# A minibinder against Microbacterium single-stranded DNA-binding protein

A tryptophan on a β-strand marked the site on the target, the single-stranded DNA-binding protein of Microbacterium. Around it lay small side chains, several charged ones and a second tryptophan. All structures and binding effects described here were computed, not measured.

Target sequence: MIDTVTVVGRVATEPTPGRTSAGVPVTNFRLASTHRRFDAASGSWVDAGTNWFSIAAFRQLAEHARASLRVGDSVIVSGRLRVRPWESNGKQGTSVDIDADTIGHDLRWGTTAYRPSARPSPAEAGESGDHTTADDEARDAWDQPVETEAA

Starting binder, 86 residues: GKKKKYKKKAKNGDIYHLNLLKEDGRSSVIVFLQPEEDAPEHPVALFFYDEKKDEYPPFIDKEMMGDNIKEIKDLALKLLLDFIKE

In silico complex, binder last:
């Protein structure tokens, strides 16, 4: 099993498209997260350090992240964590990678215009099975008649 | 957006890469430390300027940069301010 994490920060590098060795679309970018703490001696908030993350988004999320994110954007990322120590030339540090499951803009700092993507239809995907239809029916029963949230 | 890249060897021999980007009224420089020529680059600082807010809160890895902070911070800010004018 793999650890999951949620981080909040700013996009630090231009999202870069690529592909895995298996040909799966990926988009990579760096995320910077600054921590602050209240310092009672000074009566103010001070920097408590910056965490850097290497974010990878896959498949459809890769395309949406590339189209949606710009350097400087405030975002929330949830996904699967990998921690890799490194050492080189007398220096040492830690690389922190997140394979993103979900990415969103942090609306504390701005607004967005949401544009939903089309879902693959069950007929095009070749899927069959009553449980998929049952899940949709159960979800609909709970969501009716609520207007969907705007982005 | 418009991009520029710079390489700076600090006084103690550490190699820094400064990558500038201008896009949508925002300008930035991200700073990477490369511990040696063939090693991976590691992010250590990020500076922003947003022309609407006229502010650029820095993100600095003080521990990793050590004594190089002032030298590299001064360079990054100079390059960023010059880049904003272009």
């Amino acid at each position: 099993m793999i650890d999951t994490v949620t981080v909040v920060g700013r996009v630090a590098t231009e999202p870069t498209p690529g592909r895995t060795s298996a040909g799966v679309p990926v988009t990579n970018f760096r995320l910077a997260s600054t921590h602050r703490r209240f310092d009672a001696a000074s009566g103010s908030w001070v920097d408590a350090g910056t965490n850097w993350f290497s974010i990878a988004a896959f498949r459809q999320l890769a395309e949406h992240a590339r189209a949606s994110l710009r350097v400087g954007d405030s975002v929330i990322v949830s996904g699967r964590l990998r921690v890799r120590p490194w050492e080189s030339n007398g220096k040492q540090g830690t690389s922190v990678d997140i394979d993103a499951d979900t990415i969103g803009h942090d609306l504390r700092w701005g607004t967005t215009a949401y544009r939903p993507s089309a879902r693959p239809s069950p007929a095009e995907a070749g899927e069959s099975g009553d449980h998929t239809t049952a899940d949709d029916e159960a979800r609909d029963a709970w969501d009716q008649p609520v207007e969907t949230e705007a982005a | 957006g418009k991009k520029k890249k710079y390489k700076k060897k600090a006084k103690n021999g550490d190699i820094y890469h400064l990558n500038l980007l201008k896009e949508d009224g925002r300008s930035s420089v991200i700073v990477f430390l490369q511990p040696e020529e063939d090693a991976p680059e590691h992010p250590v600082a990020l500076f922003f300027y947003d022309e609407k807010k006229d502010e650029y809160p820095p993100f600095i890895d003080k521990e990793m940069m050590g004594d190089n902070i002032k030298e590299i911070k001064d360079l990054a800010l100079k390059l960023l301010l010059d880049f904003i004018k272009e």

That first tryptophan, target W52, met binder residues P43, L46 and F59. Below, residues belong to the binder unless marked as the target's. Each trial was made from and compared with the parent sequence, the best design up to that point.

## The sheet face and its charged rim

In trial 1, L21F, E23V, E36D and F48Y greatly reduced predicted target engagement. The binder shifted, and the salt bridges from E23 to target R70 and from R26 to target D73 disappeared. Y48 left target V71 and G72, which F21 now covered, while D36 kept the hydrogen bond to target S88. The lost charge pairs and the displaced ring may both have contributed.

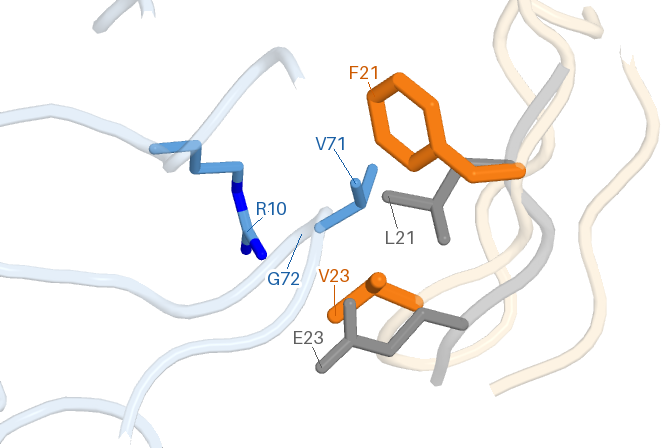
L21F and E23V are shown by target R10, V71 and G72, with the old binder laid onto the new pose, old side chains gray, new ones orange and target residues blue. Throughout, dashed lines are the polar contacts of just the one model drawn; the discussion ignores those that don't recur across predictions.

Trial 2 combined K3Y, I30L, L46F and M64S, which were predicted to strongly disfavor binding. In the parent sequence, K3 paired with target E14, I30 lay on target A12 and T13, L46 on target A12 and W52, and M64 on target W86. The variant could not be placed reliably, so no contacts were available to explain the loss.

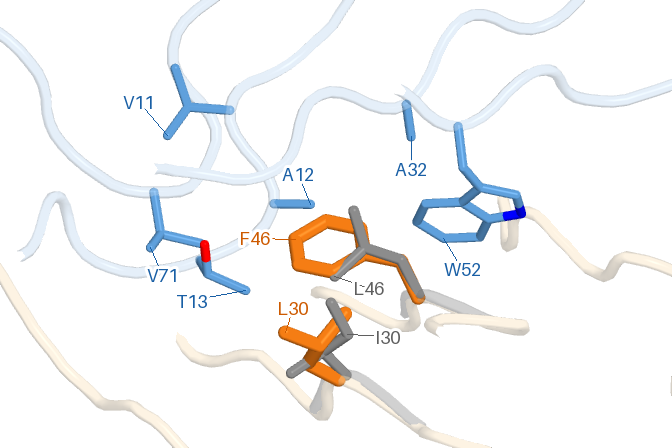
L46F and I30L are overlaid on the earlier pose near target A12, T13 and W52.

The trial 3 mutant, L21A with I30M and F59V, was classed as neutral for predicted affinity. A21 let go of target V71, and V59 kept target T50 and W52 but lost the ring's reach to target R10, A32 and T34. M30 exchanged target A12 for W52, so its long, flexible side chain may have offset the lost packing. The edits were not kept.

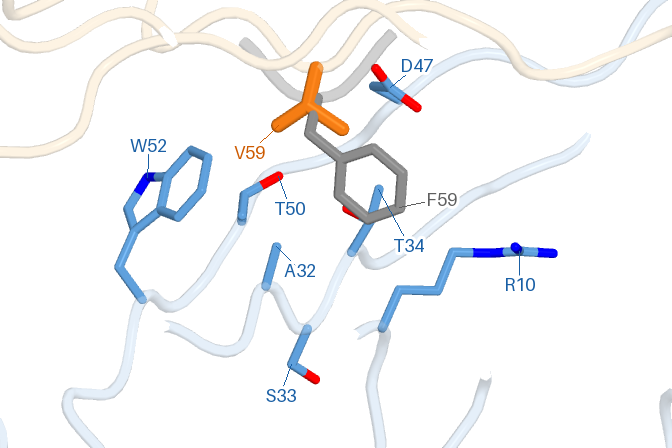
F59V is shown among target R10, A32, T34, T50 and W52.

The effect of R26N and E36S in trial 4 was reduced engagement in the model. Neutral N26 could not replace the salt bridge to target D73. Short S36 only grazed target S88, where glutamate had made a hydrogen bond while resting against target N89. Either polar loss could account for the decline.

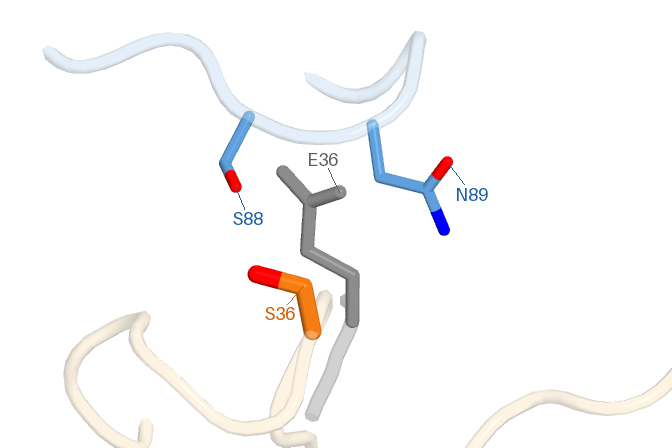
E36S is shown beside target S88 and N89.

## Around the target's two tryptophans

In trial 5, A45L and E63K were predicted to favor binding, and both entered the parent sequence. Position 45, on strand 4, only brushed target W52 before and after, and loop position 63 made no lasting contact, so neither directly explained the gain. Elsewhere, I60 gained a backbone hydrogen bond to target T50 and L21 reached target E14, while I30 left target T13. The sheet may have settled slightly differently.

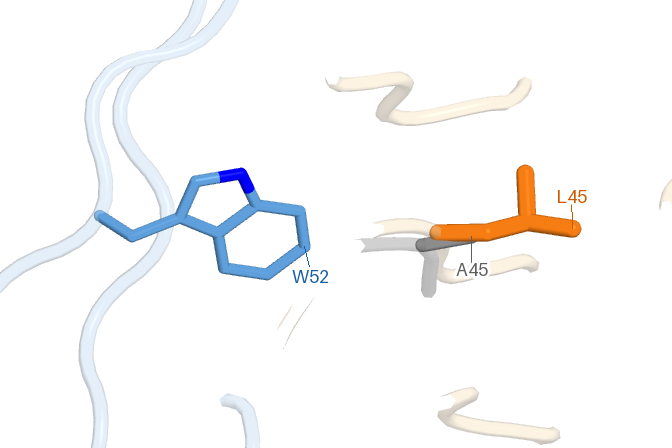
A45L is shown next to target W52.

Trial 6, carrying L33M, P35K and M64L, was predicted to be strongly affinity-reducing. L33 had rested on target K91 and M64 on target W86. P35 had packed against target W86 and S88, with a backbone hydrogen bond to target N89. No dependable pose emerged for the variant; changing so much around one target loop may have loosened that end of the interface.

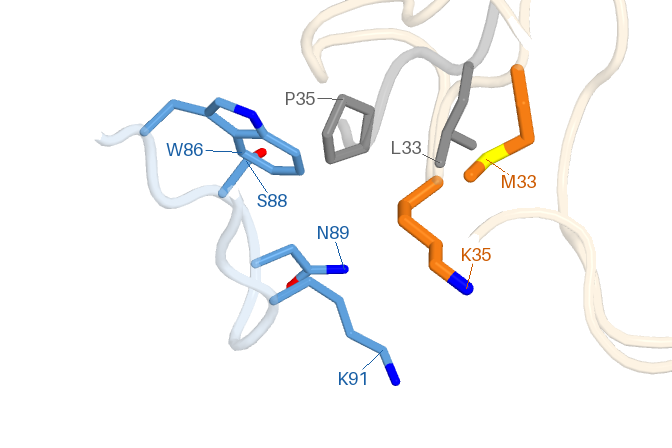
P35K and L33M are shown with target W86, S88, N89 and K91.

With L45I, F48Y and I60T in trial 7, modelled engagement fell far below that of the parent sequence. Position 45 stayed at the fringe of target W52. Y48 kept target R10 and G72 but lost target V71, and T60 lacked the backbone hydrogen bond to target T50. A poorly accommodated tyrosine hydroxyl and a disturbed strand 5 were both plausible causes.

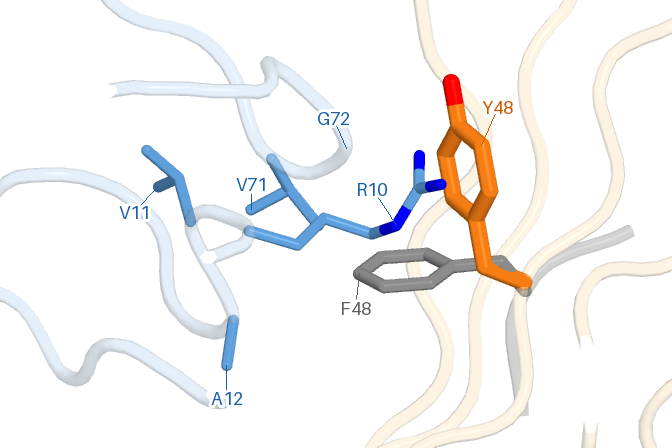
F48Y is shown near target R10, V71 and G72.

The loop edits of trial 8, E36P and E41W, were computed to disfavor binding. P36 gave up the hydrogen bond to target S88 and lay against target W86, S88 and K91, while P35 and L33 lost their packing there. W41 gained a backbone hydrogen bond to target R30 and touched target Q144 and P145. The new contacts apparently did not repay the rearrangement of the loop.

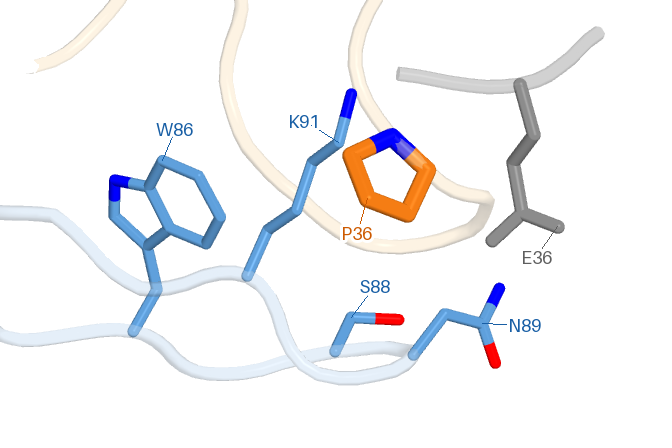
E36P is shown by target W86, S88, N89 and K91, with the old binder laid onto the new pose.

Trial 9 introduced E36Q, P40E and L46F, a set predicted to be affinity-enhancing, and became the parent sequence. Q36 lost the hydrogen bond to target S88, but E40 formed a salt bridge with target R84 where proline had made no stable contact. F46 kept leucine's contacts with target A12 and W52 and added target R10 and V71. The larger ring and the charge pair probably helped, although neither was isolated and L46F had also been part of the loss in trial 2.

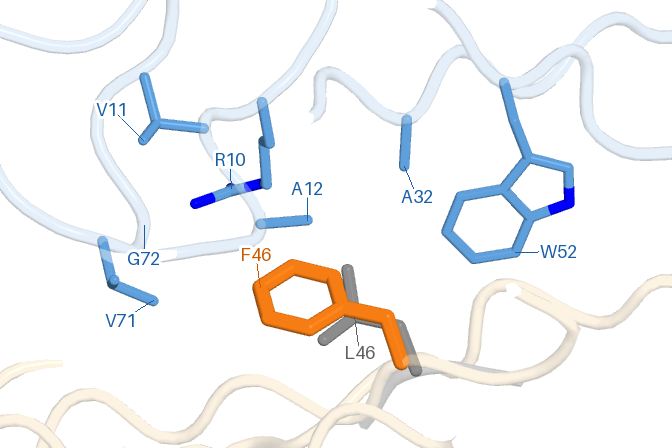
L46F is shown among target R10, A12, W52 and V71.

## Strand 5 and the flanking loops

In trial 10, P57V and D74N left predicted engagement comparable to the parent sequence, which was retained. V57, on strand 5, came just within reach of target R10, and helix position 74 stayed off the interface. E55 gained a salt bridge to target R10 and K53 a hydrogen bond to the backbone of target W109, without evident net benefit.

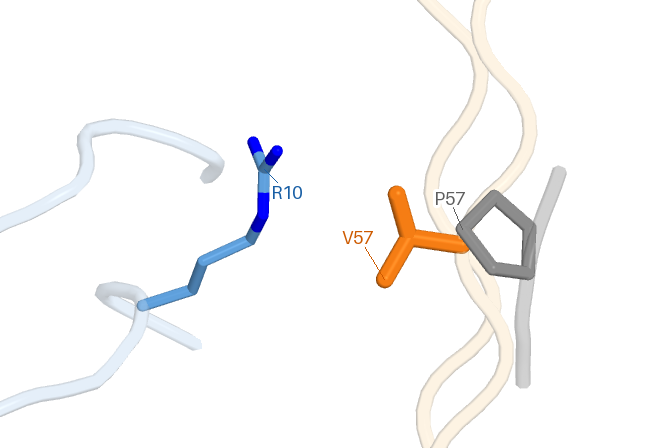
P57V is shown beside target R10, with the old binder laid onto the new pose.

Trial 11 combined Q36E, P57V, K62E and I69V, which were predicted to favor binding and were carried forward. E36 recovered its hydrogen bond to target S88, the K53 and E55 contacts of trial 10 reappeared, and F59 added target S33. Positions 62 and 69 had no persistent target contact before or after. Since P57V had been part of a neutral trial, the gain probably depended on at least one of its new companions.

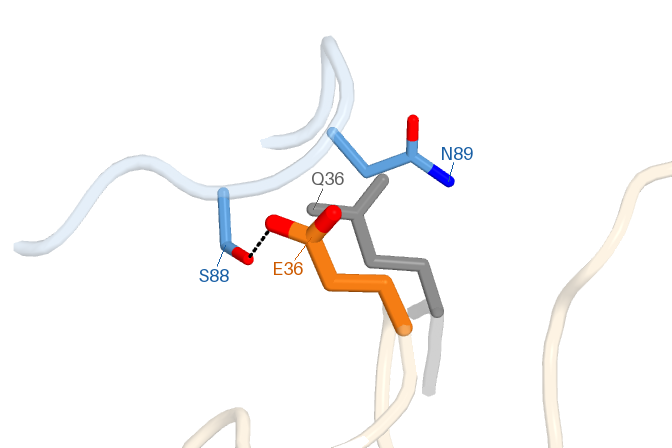
Q36E is shown next to target S88 and N89.

The trial 12 mutant, D14E with D24E and E41R, was computed to be affinity-neutral and was not adopted. Position 14 kept its salt bridge to target K91, the longer acid at 24 reached target R70, and position 41 still only skimmed target R30. An exposed salt bridge may have added little because water competes for both charges.

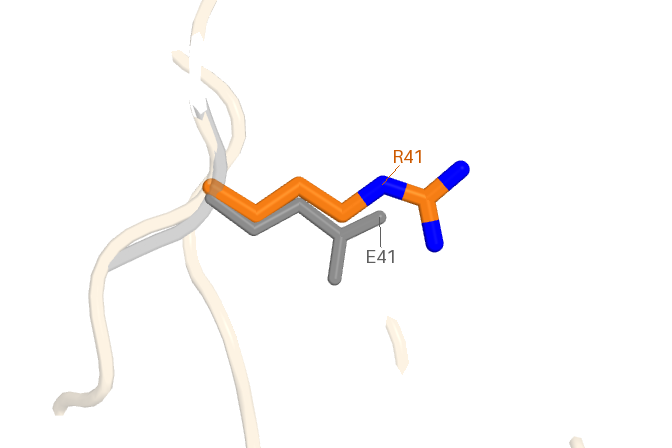
E41R is shown with no target residue close enough to be drawn.

## Strand 4 and its surroundings

D24W and F48S, in trial 13, lowered predicted engagement. W24 found packing against target R70, but S48 scarcely reached target R10 and G72, which phenylalanine had covered. The K53 bond to target W109 and the E55 bridge to target R10 also vanished, suggesting that the ring had helped seat this edge.

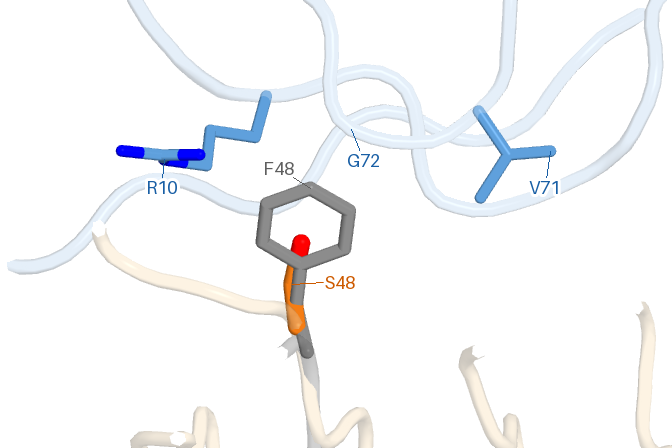
F48S is shown with target R10, V71 and G72.

In trial 14, E36T, A39T, H42F and F46V within the binding region were predicted to weigh heavily against binding. T36 lost the hydrogen bond to target S88, while positions 39 and 42 kept their contacts. V46 held only target W52, giving up target V11, A12 and V71, and both E55 and F59 left target R10. Valine was probably too short to span this patch.

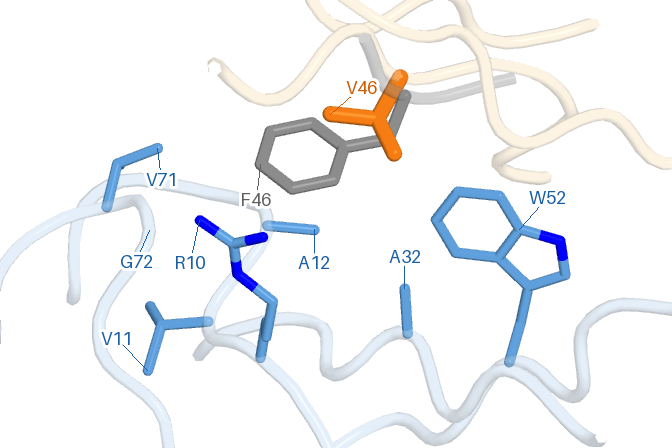
F46V is shown among target V11, A12, W52 and V71.

The P35Y and H42S mutant of trial 15 was classed as affinity-reducing in the prediction. Y35 lay on target W86 and K91 but lacked proline's packing on target S88 and backbone hydrogen bond to target N89. S42 largely withdrew from target W86, and D14 and L33 lost target K91. New contacts from E40 to target W86 and S95 apparently did not compensate.

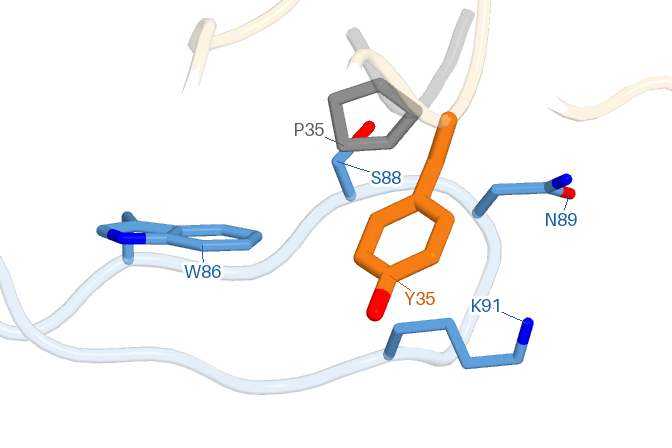
P35Y is shown near target W86, S88, N89 and K91.

The effect of E23K, F46Q and I60S in trial 16 was a large drop in modelled engagement. The pose moved, and the reversed charge at 23 paired with target D73 instead of target R70, while R26 lost its own bridge to that aspartate. Q46 retained only target W52, and S60 lost the backbone hydrogen bond to target T50. A polar amide likely suited the nonpolar patch under position 46 poorly.

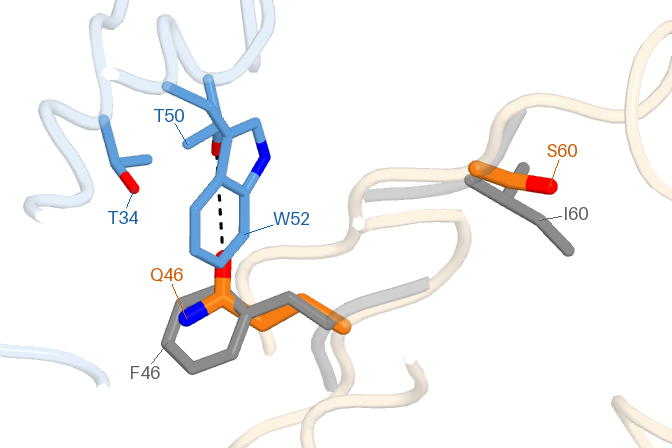
F46Q and I60S are shown by target T34, T50 and W52, with the old binder laid onto the new pose.

Trial 17 brought in E36Y, P43Y and L45F, which were computed to strongly disfavor binding. In the parent sequence, E36 bonded to target S88, L45 grazed target W52, and P43 fitted against target R30 and W52 with a backbone hydrogen bond to the latter. The variant had no trustworthy pose, so crowding by the aromatic rings remained a conjecture.

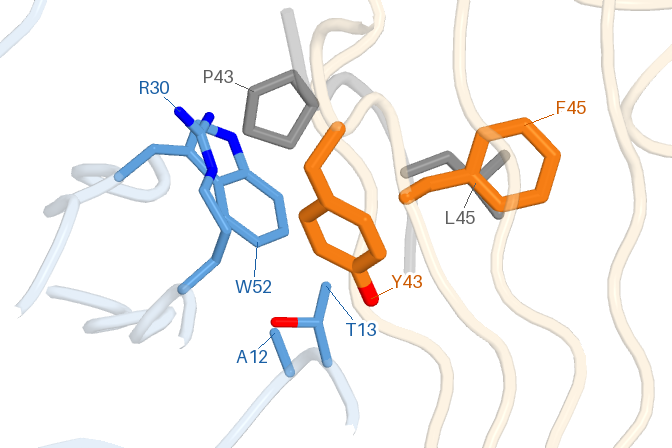
P43Y and L45F are shown with target A12, T13, R30 and W52.

The trial 18 mutant, A39S with F48R, was predicted to be strongly affinity-reducing. Position 39 remained in marginal contact with target S88. R48 lost target G72 and set a positive charge beside target R10, whose bridge to E55 disappeared, as did the K53 bond to target W109. Charge repulsion was the likeliest explanation.

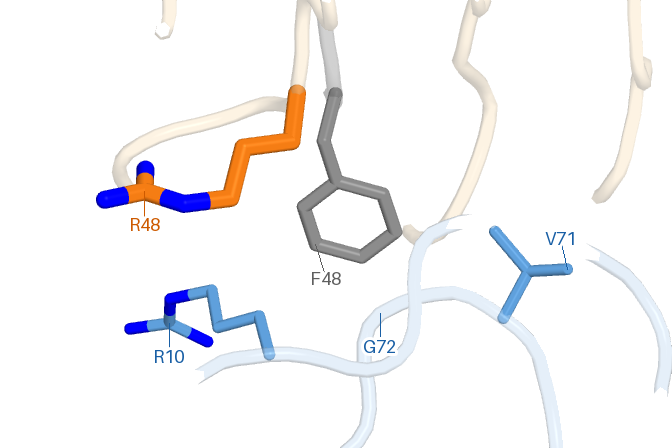
F48R is shown beside target R10, V71 and G72.

In trial 19, K3L and F46A sharply reduced predicted engagement. L3 could not keep the salt bridge to target E14. A46 left target V11, A12 and V71 and hardly reached target W52, and the R26 and E55 salt bridges were lost too. Removing the ring probably left a gap, though its cost could not be separated from that of the missing lysine.

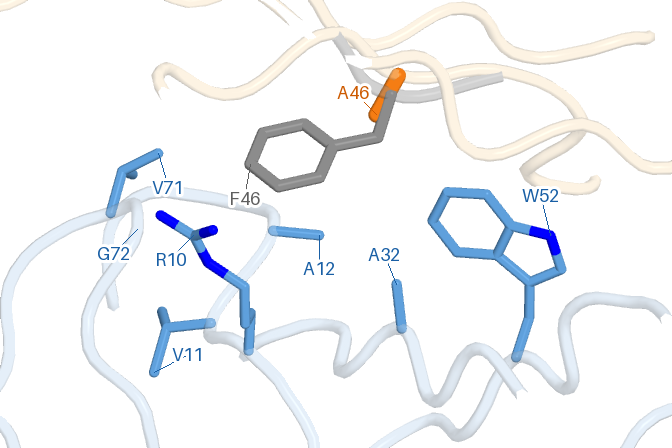
F46A is shown among target V11, A12, W52 and V71.

## The interface as a whole

The best design came from trial 11 and was predicted to bind far better than the start, with a confidently modelled interface. It carried P40E, A45L, L46F, P57V, K62E, E63K and I69V, with position 36 back at its original glutamate.

Final sequence: GKKKKYKKKAKNGDIYHLNLLKEDGRSSVIVFLQPEEDAEEHPVLFFFYDEKKDEYVPFIDEKMMGDNVKEIKDLALKLLLDFIKE

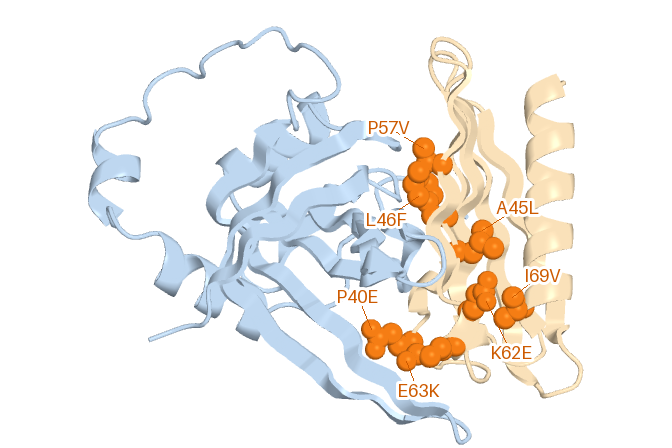
The final complex is shown with the target pale blue, the binder pale orange and side chains that differ from the start as orange spheres.

Because edits always came in groups, the preferences at single positions were inferred. The predictions favored a nonpolar sheet face, with phenylalanine at 46 spanning target V11, A12, W52 and V71, and phenylalanine at 48 against target R10 and G72. They favored keeping compact prolines at 35 and 43 beside the target's tryptophans, and isoleucine at 60 with its backbone bond to target T50. Position 59 tolerated a smaller hydrophobic residue, at least alongside L21A and I30M.

At the rim, the predictions favored E36 bonded to target S88, along with complementary charges: K3 and R26 opposite target E14 and D73, and D14, E23, E40 and E55 opposite target K91, R70, R84 and R10, respectively. They disfavored designs with small or polar residues at 46, with tyrosine, serine or arginine at 48, with bulky replacements for P35 or P43, or with established salt bridges removed.